# Side-chain swaps in a minibinder against a type I restriction enzyme S subunit

The target is the S subunit of a type I restriction enzyme from Bacillota, or possibly one domain of it.

Target sequence: MAKIAFLEDVCDILDSQRVPVTAKDRTKGIYPYYGANGIQDYVDDYIFDDELVLLAEDGGNFGSKDRPIAYRVSGKCWVNNHAHVLKAKDCIDVDYLCYSIMFYDVSSMVNGATRQKLNQATMRKMLIPLPSIERQLEIVANLDKATHTIDLCNAILEKLDLLVKSRFVEMFGEPSANPNKFAIVPFENVVQYMGDIGSNGANKVVVEHLNMKDEEDYALMVRFLNFTKNDFSQDVKYISKESYDFFKKSQIFGGELVFCKIGSAGLNYVMPYLNRPVSLGLNQIMVRINDKILMPYLYQYLHTEYGELLISGCINGAVTKSITKTELKKIPLMLPPINLQQQFAAFVEQTDKSKLAVKQVLEKAETLKKALMQEYFG

Starting binder, 69 residues: MYEFVEDDDARHYRSDDGIFIFIEPDEEQDGLYEATVYRLDEETGDMEIIRFKFVTEDEIEEFVEEVLR

This is the structural model for those sequences.
């Protein structure tokens, strides 16, 4: 039995008080300077000192199901002309207002082919469910609980990553200094096989056999997108057995280190074990290691500041960044005795179990929050 | 708009919208080049081949301008 209200009836729109200032005209300070999608800078003065909701006017995350178009601000701040400034009236809680509009479907309300804009006249007519204040605060409390759980899970995941990095330095020392004087060997000395889809033949032959499809088939053809999203089940591509057999030199069995070749050159991930045929797609170099090194050690070494510096030194090209197998093979590796690597790998395994448990809680909290948002705001 | 880079036997052309062209001599056909056109999603690293053609040296510039227009 909640009534519906127009946005203009539940808040004051303070857009007339906004002042855009170009970056070179801003004086650095402590007060946040907001735009469509959050803080753009910090300045030495403010125009608002209040509890507000900012709603993107242009350049926002319009159409996104994962990124909100509105956010809360508190205290002294400055706002440019790319965000609408909303002050909740007495009939609506400011946090409730923010939740009610942050994922509002504005697809029919925005203008422009290349730069979408939600103008003030259209925004004023957004429909907001407006229950009693008591019900609003109850809704906020439930959504805040889910939001807090999500934030806590993400913070724990970050700390677990830092713990692994700290343990690495504790056991092996900083790689740049090599204080324990471990052997330094080129990366190729620990490589069993390094290849890419081009290892199967010239581009003309690859083009003839590369027939990725959305429909399930014999083999999954892994793309770098699958690693960056950690998604090997939903947004995936498949190839036939004939193509899989043709791309014999780039078949993936699990546990390989995979690098991006072009664009995000040098980013890398370890291939999970999927227990099915897998083939390496375009724009990737795969590395299968030999018995001189363990992947948990190698991966963490490459992700130290020094390791990242070494990888960045392999990157070529002014316009399009790229990395080659030849450059990767030359990376110097600090190579401790295998027994120390085994101790580190055991530590990483325990940390990964903890991360898995936290990710499961995170997924449930995200699902709950989405379900509550759907229930409360439609 | 595009940039040209020549590196050994290869030529690379890239637009600001994520299209790039890789031109390499064909190993089997003297005087011909393999022109492979890629679309790169720079945020994800996802890449696809959107066009392939054999071109002569004289045809390279025309092909590049046709693709990048």
């Amino acid at each position: 039995m909640a009534k519906i209200a127009f946005l203009e009836d539940v808040c004051d729109i303070l857009d007339s008080q906004r002042v855009p200032v170009t970056a070179k005209d801003r004086t650095k300070g402590i007060y946040p300077y907001y735009g469509a999608n959050g803080i753009q800078d910090y300045v030495d003065d403010y125009i608002f000192d209040d509890e507000l909701v900012l709603l993107a006017e242009d350049g926002g995350n319009f159409g996104s199901k994962d990124r909100p178009i509105a956010y809360r601000v508190s205290g002294k701040c400055w706002v440019n002309n790319h965000a609408h400034v909303l002050k909740a009236k007495d009939c609506i809680d400011v946090d409730y207002l923010c939740y009610s509009i942050m994922f509002y479907d504005v697809s029919s309300m925005v203008n422009g082919a290349t730069r979408q804009k939600l103008n003030q006249a259209t925004m004023r007519k957004m429909l907001i469910p407006l229950p009693s204040i008591e019900r609003q605060l109850e809704i906020v409390a439930n959504l805040d609980k889910a939001t807090h759980t999500i934030d806590l899970c993400n913070a724990i995941l970050e700390k677990l990553d830092l713990l692994v990095k700290s343990r690495f330095v504790e056991m092996f020392g900083e790689p740049s200094a090599n204080p324990n004087k471990f052997a330094i060997v080129p990366f190729e000395n620990v490589v069993q096989y390094m290849g890419d889809i081009g290892s199967n033949g010239a581009n003309k032959v690859v083009v003839e056999h590369l027939n990725m499809k959305d429909e399930e088939d014999y083999a999954l053809m892994v793309r770098f997108l699958n690693f960056t999203k950690n998604d090997f089940s939903q947004d995936v591509k498949y190839i036939s057995k004939e193509s899989y057999d043709f791309f014999k030199k780039s078949q993936i069995f699990g546990g390989e280190l995979v690098f991006c070749k072009i664009g995000s050159a040098g980013l890398n991930y370890v291939m999970p074990y999927l227990n099915r045929p897998v083939s390496l797609g375009l724009n990737q170099i795969m590395v299968r290691i030999n018995d001189k090194i363990l992947m948990p050690y190698l991966y963490q070494y490459l992700h130290t500041e020094y390791g990242e510096l070494l990888i960045s030194g392999c990157i070529n090209g002014a316009v399009t960044k790229s990395i080659t197998k030849t450059e990767l093979k030359k990376i110097p590796l600090m190579l401790p005795p295998i027994n120390l690597q085994q101790q580190f790998a055991a530590f990483v395994e325990q940390t990964d179990k903890s991360k898995l448990a936290v990710k499961q809680v995170l997924e449930k909290a995200e699902t709950l929050k989405k379900a509550l948002m759907q229930e409360y705001f439609g | 708009m595009y940039e040209f880079v020549e590196d050994d036997d290869a030529r690379h052309y890239r637009s600001d919208d994520g299209i790039f062209i890789f031109i390499e001599p064909d190993e089997e056909q003297d005087g011909l080049y393999e022109a492979t056109v890629y679309r790169l999603d720079e945020e994800t690293g996802d890449m696809e081949i959107i066009r392939f053609k054999f071109v002569t040296e004289d045809e390279i510039e025309e092909f590049v301008e046709e693709v990048l227009r």

The target's site combines helical residues, including Asn203, Lys204 and Val207, with loops carrying Arg223, Ile262, Asn283 and Val319. The binder meets it mostly through its strands. Nothing here is measured; every structure and outcome is a prediction.

## Trial 1

Binder Met47, on strand 5, rests against target Ile262 and Asn283. With glutamine in place of Met47, is the binder a weaker or stronger partner?

Prediction: Weaker, it appears. No reliable bound arrangement emerges. A polar amide probably suits the hydrophobic Ile262 less well than methionine does. The starting design stays.

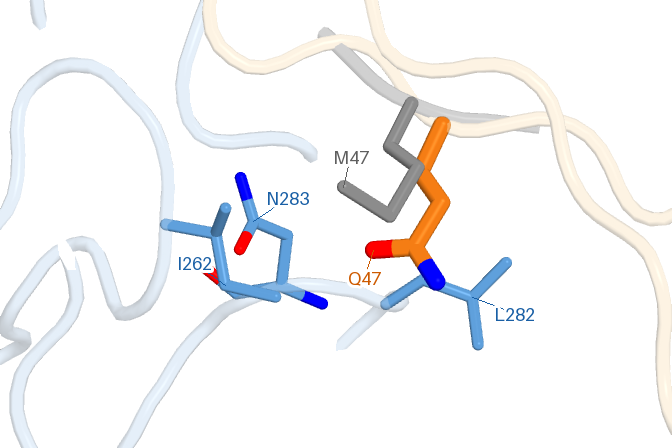
Glutamine in place of Met47 near target Ile262, Leu282 and Asn283, with the old side chain gray, the new orange and target residues blue. Throughout, dashed lines are the polar contacts of just the one model drawn; a bond that most other predictions lack is treated as absent in the text.

## Trial 2

Binder Leu40, on strand 4, also touches target Ile262. Does alanine in place of Leu40 raise, lower or preserve binding?

Prediction: Lowers it. The binder cannot be placed with confidence, perhaps because alanine is too short to cover Ile262. Leucine stays.

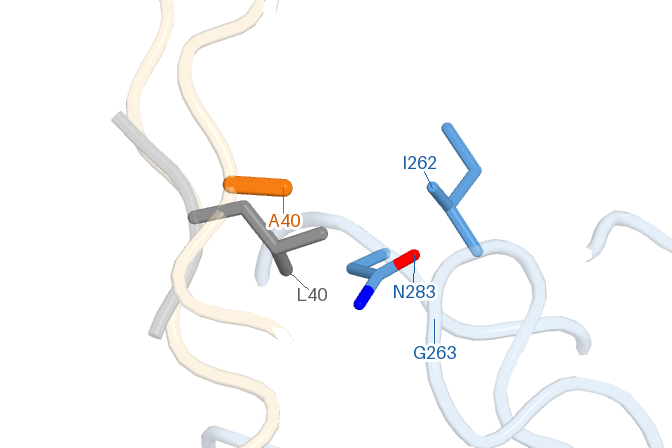
Alanine in place of Leu40, with target Ile262, Gly263 and Asn283.

## Trial 3

Binder Asp16, in a loop, has no lasting target contact. Would alanine in place of Asp16 hurt the binder's grip?

Prediction: No, binding should hold about steady. Alanine only grazes target Val319, apparently too lightly to matter. The swap is not kept.

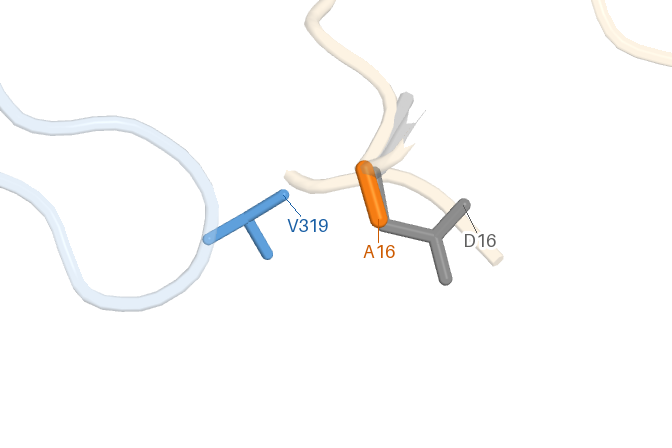
Alanine in place of Asp16 near target Val319, with the old binder overlaid on the new pose.

## Trial 4

On binder strand 1, Glu3 lies against target Val319, while Val5 makes no consistent contact. Would you expect alanine in place of both to help engagement?

Prediction: No, engagement seems unaffected. Ala3 brushes target Asp196 and Ala5 finds no steady partner, suggesting that neither original side chain contributes much in this design. Neither swap is kept.

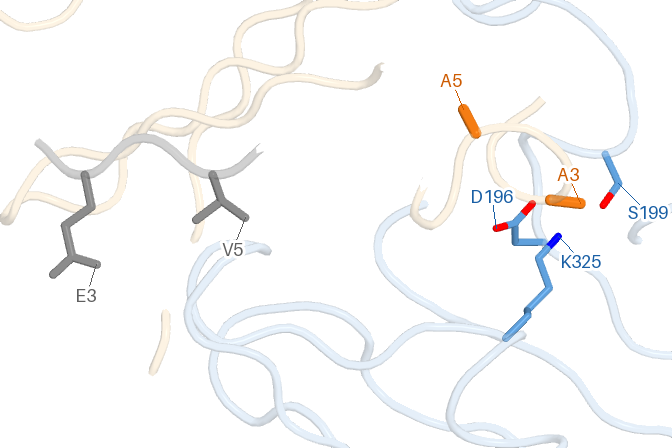
Alanine in place of Glu3 and Val5, with target Asp196, Ser199 and Lys325, and the old binder overlaid on the new pose.

## Trial 5

Binder Phe22, on strand 3, just reaches target Asn203. Does glutamate in place of Phe22 make a weaker or stronger partner?

Prediction: Much stronger, it appears. Glu22 hydrogen-bonds to Asn203, whose amide probably suits a carboxylate better than a nonpolar ring. Binder Glu3 also gains a hydrogen bond to target Val319's backbone, and binder Phe52 meets Asn203. This becomes the best design so far.

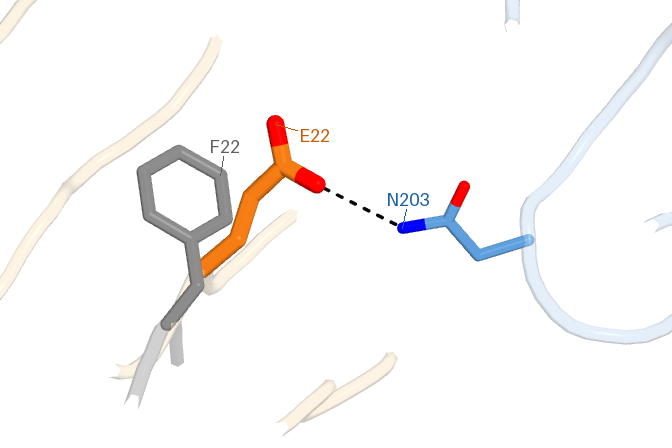
Glutamate in place of Phe22, beside target Asn203.

## Trial 6

Binder Leu40 still sits against target Ile262. Does phenylalanine in place of Leu40 raise, lower or preserve binding?

Prediction: Lowers it, although the ring reaches target Gly263 as well as Ile262. With both smaller and larger replacements losing, leucine's size and shape seem to fit best, and it stays.

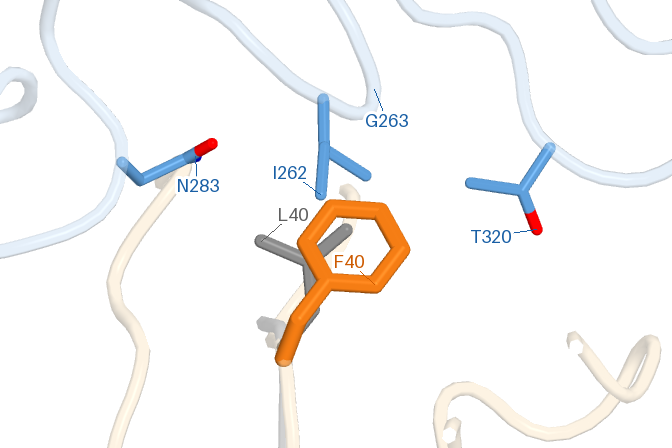
Phenylalanine in place of Leu40, with target Ile262, Gly263, Asn283 and Thr320.

## Trial 7

Binder Phe52, on strand 5, contacts target Asn203, Lys204 and Val207. Would valine in place of Phe52 hurt the grip?

Prediction: No, it should improve it. Valine retains the Asn203 and Lys204 contacts. Binder Glu34 shifts its packing from Lys204 to target Ala202 and Asn203, and binder Asp7 hydrogen-bonds to target Asn316, while binder Asp26 and Glu28 lose their salt bridges to Lys204. The smaller side chain may let the binder settle differently against the helix. Val52 joins Glu22 in the best design so far.

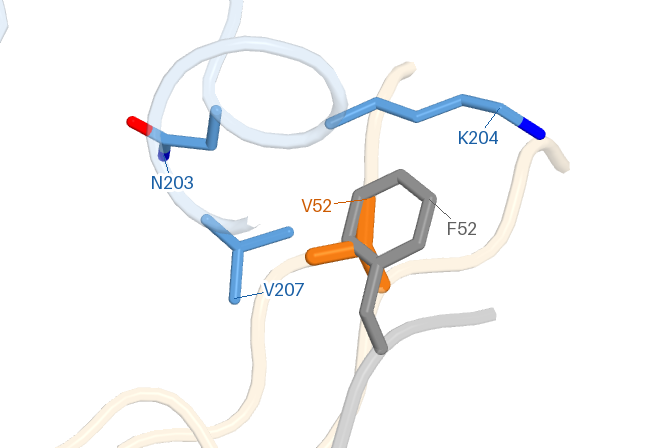
Valine in place of Phe52, with target Asn203, Lys204 and Val207.

## Trial 8

Binder Glu3 now lies along target Gly317, Ala318 and Val319, hydrogen-bonding to the backbone of the latter two. Would you expect lysine in place of Glu3 to help engagement?

Prediction: No, it should hinder it greatly. Lysine merely skims Ala318, and binder Asp7 loses its bond to target Asn316. The likely cause is that lysine's charged amine cannot accept hydrogen bonds from backbone NH groups. Glu3 stays; it lacked these bonds in trial 4, which may explain why it seemed dispensable there.

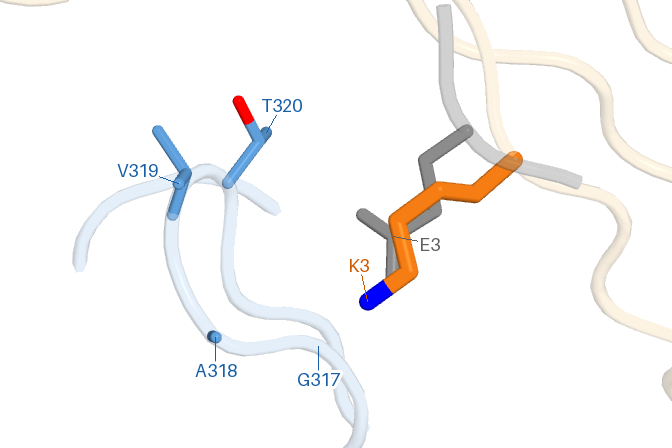
Lysine in place of Glu3, with target Gly317, Ala318, Val319 and Thr320.

## Trial 9

Binder Glu34, on strand 4, touches target Ala202 and Asn203 and hydrogen-bonds to the backbone of Asn203 and Lys204. Does isoleucine in place of Glu34 make a weaker or stronger partner?

Prediction: Weaker, it appears. Isoleucine scarcely reaches Ala202. Binder Phe20 gains contact with target Thr320, while Asp7 lets go of target Asn316. Glutamate probably caps exposed NH groups at the start of the helix, which a hydrocarbon cannot do, and it stays.

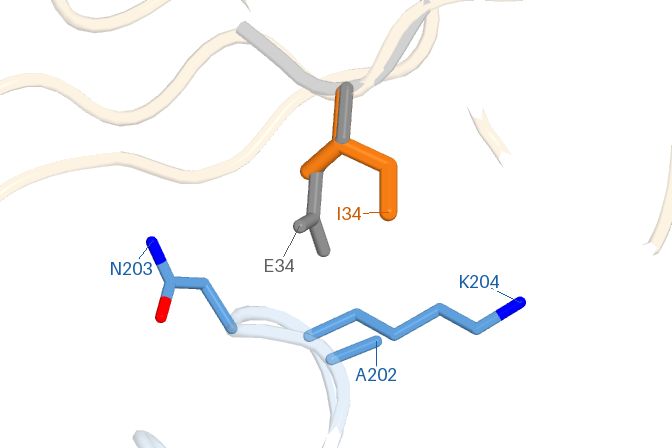
Isoleucine in place of Glu34, with target Ala202, Asn203 and Lys204.

## Trial 10

Binder Arg14, on strand 2, hydrogen-bonds to target Ser322 and the backbone of Thr320. Does serine in place of Arg14 raise, lower or preserve binding?

Prediction: Lowers it. Serine only brushes Thr320 and is presumably too short for either bond. At target Asn316, a contact from binder Val5 replaces the Asp7 hydrogen bond. Arginine stays.

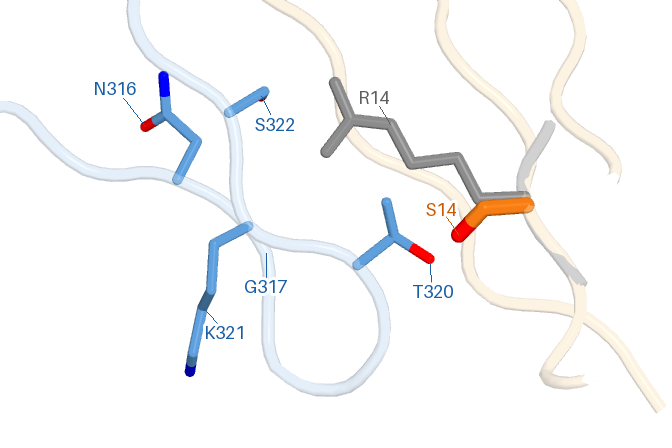
Serine in place of Arg14, with target Asn316, Thr320 and Ser322.

## Trial 11

Binder Glu48, on strand 5, makes glancing contact with target Leu282. Would methionine in place of Glu48 hurt the grip?

Prediction: Yes, it should weaken binding. Methionine touches Leu282 just as lightly, so local contacts do not explain the result, though binder Asp7 again loses its bond to target Asn316. Glutamate stays.

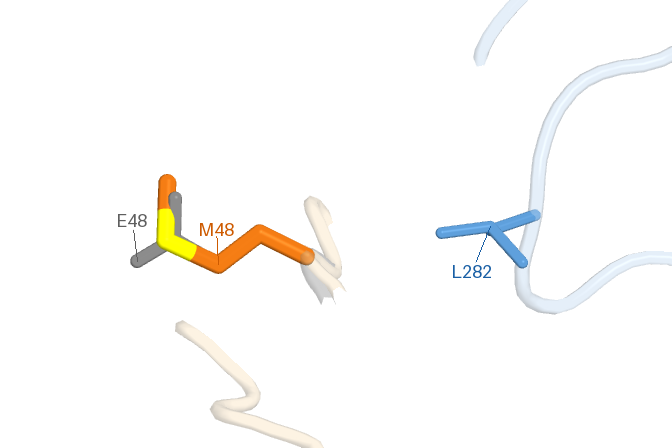
Methionine in place of Glu48, beside target Leu282.

## Trial 12

Binder Glu34 still meets target Ala202 and holds the backbone of Asn203 and Lys204. Would you expect valine in place of Glu34 to help engagement?

Prediction: No, it should hinder it severely. Val34 has no stable target contact. Binder Asp7 and Asp8 lose their hydrogen bonds to target Asn316 and Thr326, and binder Val52 leaves Asn203. Like isoleucine, valine has no side-chain acceptor, and its shorter reach may deepen the loss. Glutamate stays.

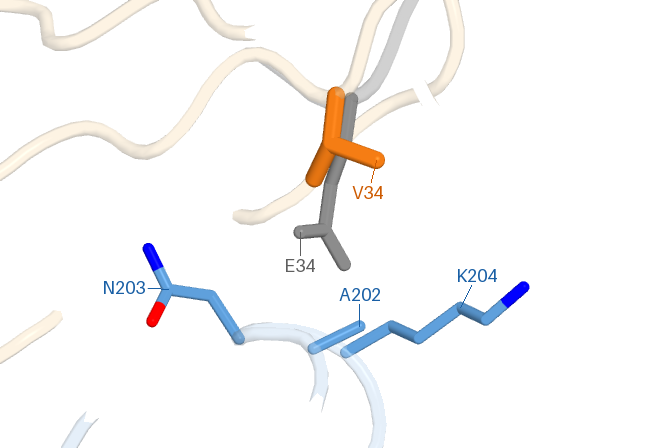
Valine in place of Glu34, with target Ala202, Asn203 and Lys204.

## Trial 13

Binder Arg14 bonds to target Thr320 and Ser322, while binder Asp16 now grazes target Val319. With lysine in place of Arg14 and asparagine in place of Asp16, is the binder a weaker or stronger partner?

Prediction: Weaker, it appears. Lys14 keeps only the Ser322 bond, and Asn16 settles against Val319. Binder Asp7 switches its hydrogen bond from target Asn316 to Thr324, and Val52 parts from target Asn203. Lysine may bridge the loop less well than arginine's broad tip, but the two swaps' effects cannot be separated. Neither is kept.

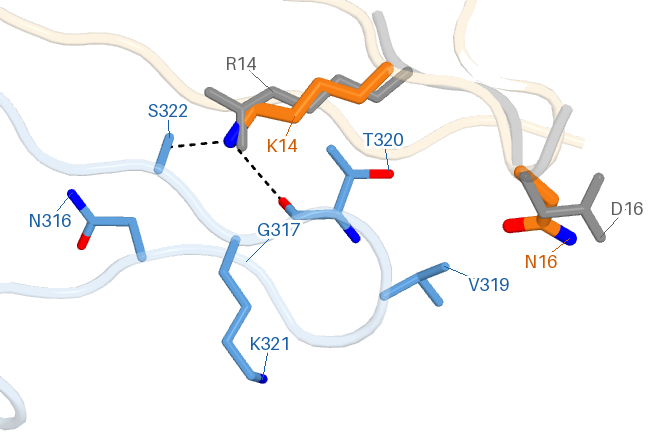
Lysine in place of Arg14 and asparagine in place of Asp16, with target Val319, Thr320 and Ser322.

## Trial 14

Binder Met47 now nestles among target Ile262, Leu282 and Asn283. Does glutamate in place of Met47 raise, lower or preserve binding?

Prediction: Lowers it sharply. Glutamate still touches Leu282 and Asn283 and adds a hydrogen bond to Asn283's backbone, but gives up Ile262. Binder Glu22 loses its bond to target Asn203, while Asp8 gains packing against target Thr326. Together with the glutamine result, this suggests that the patch needs a hydrophobic side chain. Methionine stays.

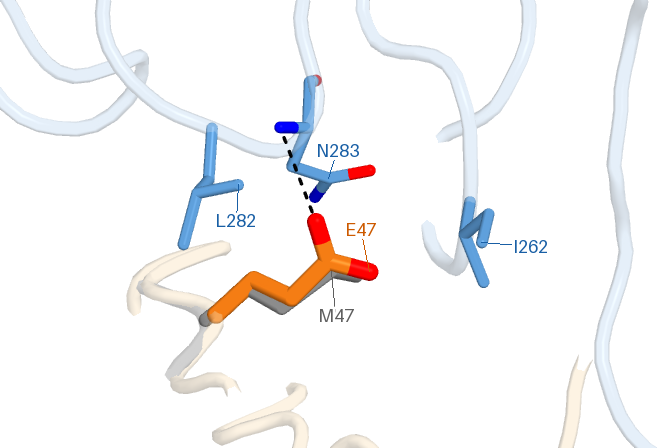
Glutamate in place of Met47, with target Ile262, Leu282 and Asn283.

## Trial 15

Binder Asp9, in a loop, has no regular target contact, while Phe54, on strand 5, leans on target Lys204. Would glutamate in place of Asp9 and methionine in place of Phe54 hurt the grip?

Prediction: No, they should improve it. Glu9 lightly touches target Lys261, Thr324 and Lys325, and Met54 only skims Lys204. Target Thr320 gains a contact from binder Phe20, and its backbone now bonds to binder Glu3 instead of Arg14. Glutamate may carry its charge nearer the lysines, but neither swap can be credited alone. Binder Asp7 loses its bond to target Asn316 here too, so that bond seems inessential. Both swaps are kept.

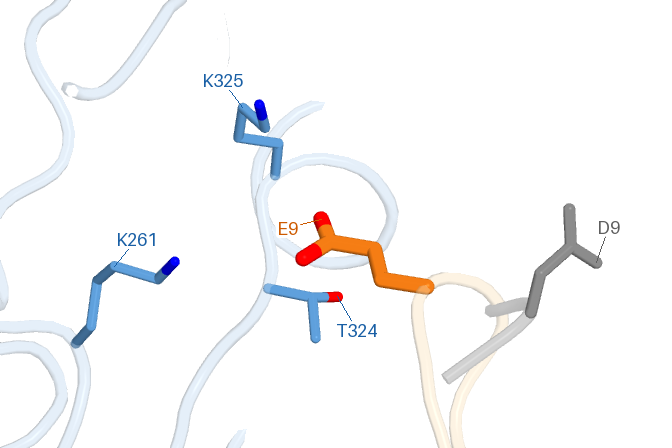
Glutamate in place of Asp9, with target Lys261, Thr324 and Lys325.

## What this target wants from a binder

The best design overall comes from trial 15. It carries Glu9, Glu22, Val52 and Met54 and is predicted to bind far better than the start, with a confidently modelled interface.

Final sequence: MYEFVEDDEARHYRSDDGIFIEIEPDEEQDGLYEATVYRLDEETGDMEIIRVKMVTEDEIEEFVEEVLR

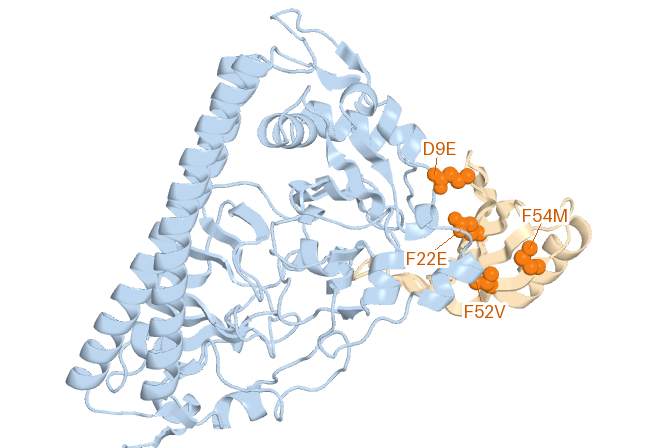
The final complex, with the target pale blue, the binder pale orange and side chains that differ from the start as orange spheres.

At the target's Asn203 helix, the predictions favor hydrogen-bonding partners: binder Glu22 for Asn203, supported by Thr36 and Tyr38, and Glu34 for the backbone. Beside them, compact valine is preferred to phenylalanine at binder position 52. Along the target loop from Gly317 to Ser322, they favor an acceptor at binder position 3 and the long donor Arg14.

Around target Ile262, they favor hydrophobic binder residues, with methionine at 47 and leucine at 40. Binder Phe20 also covers Ile262, and Asp46 forms a salt bridge with target Arg223, though no trial tests either. Binder Glu9 and Met54 are supported only as a pair.

The predictions disfavor polar side chains at binder position 47, branched hydrocarbons at 34, lysine at 3, serine at 14, methionine at 48, and either alanine or phenylalanine at 40.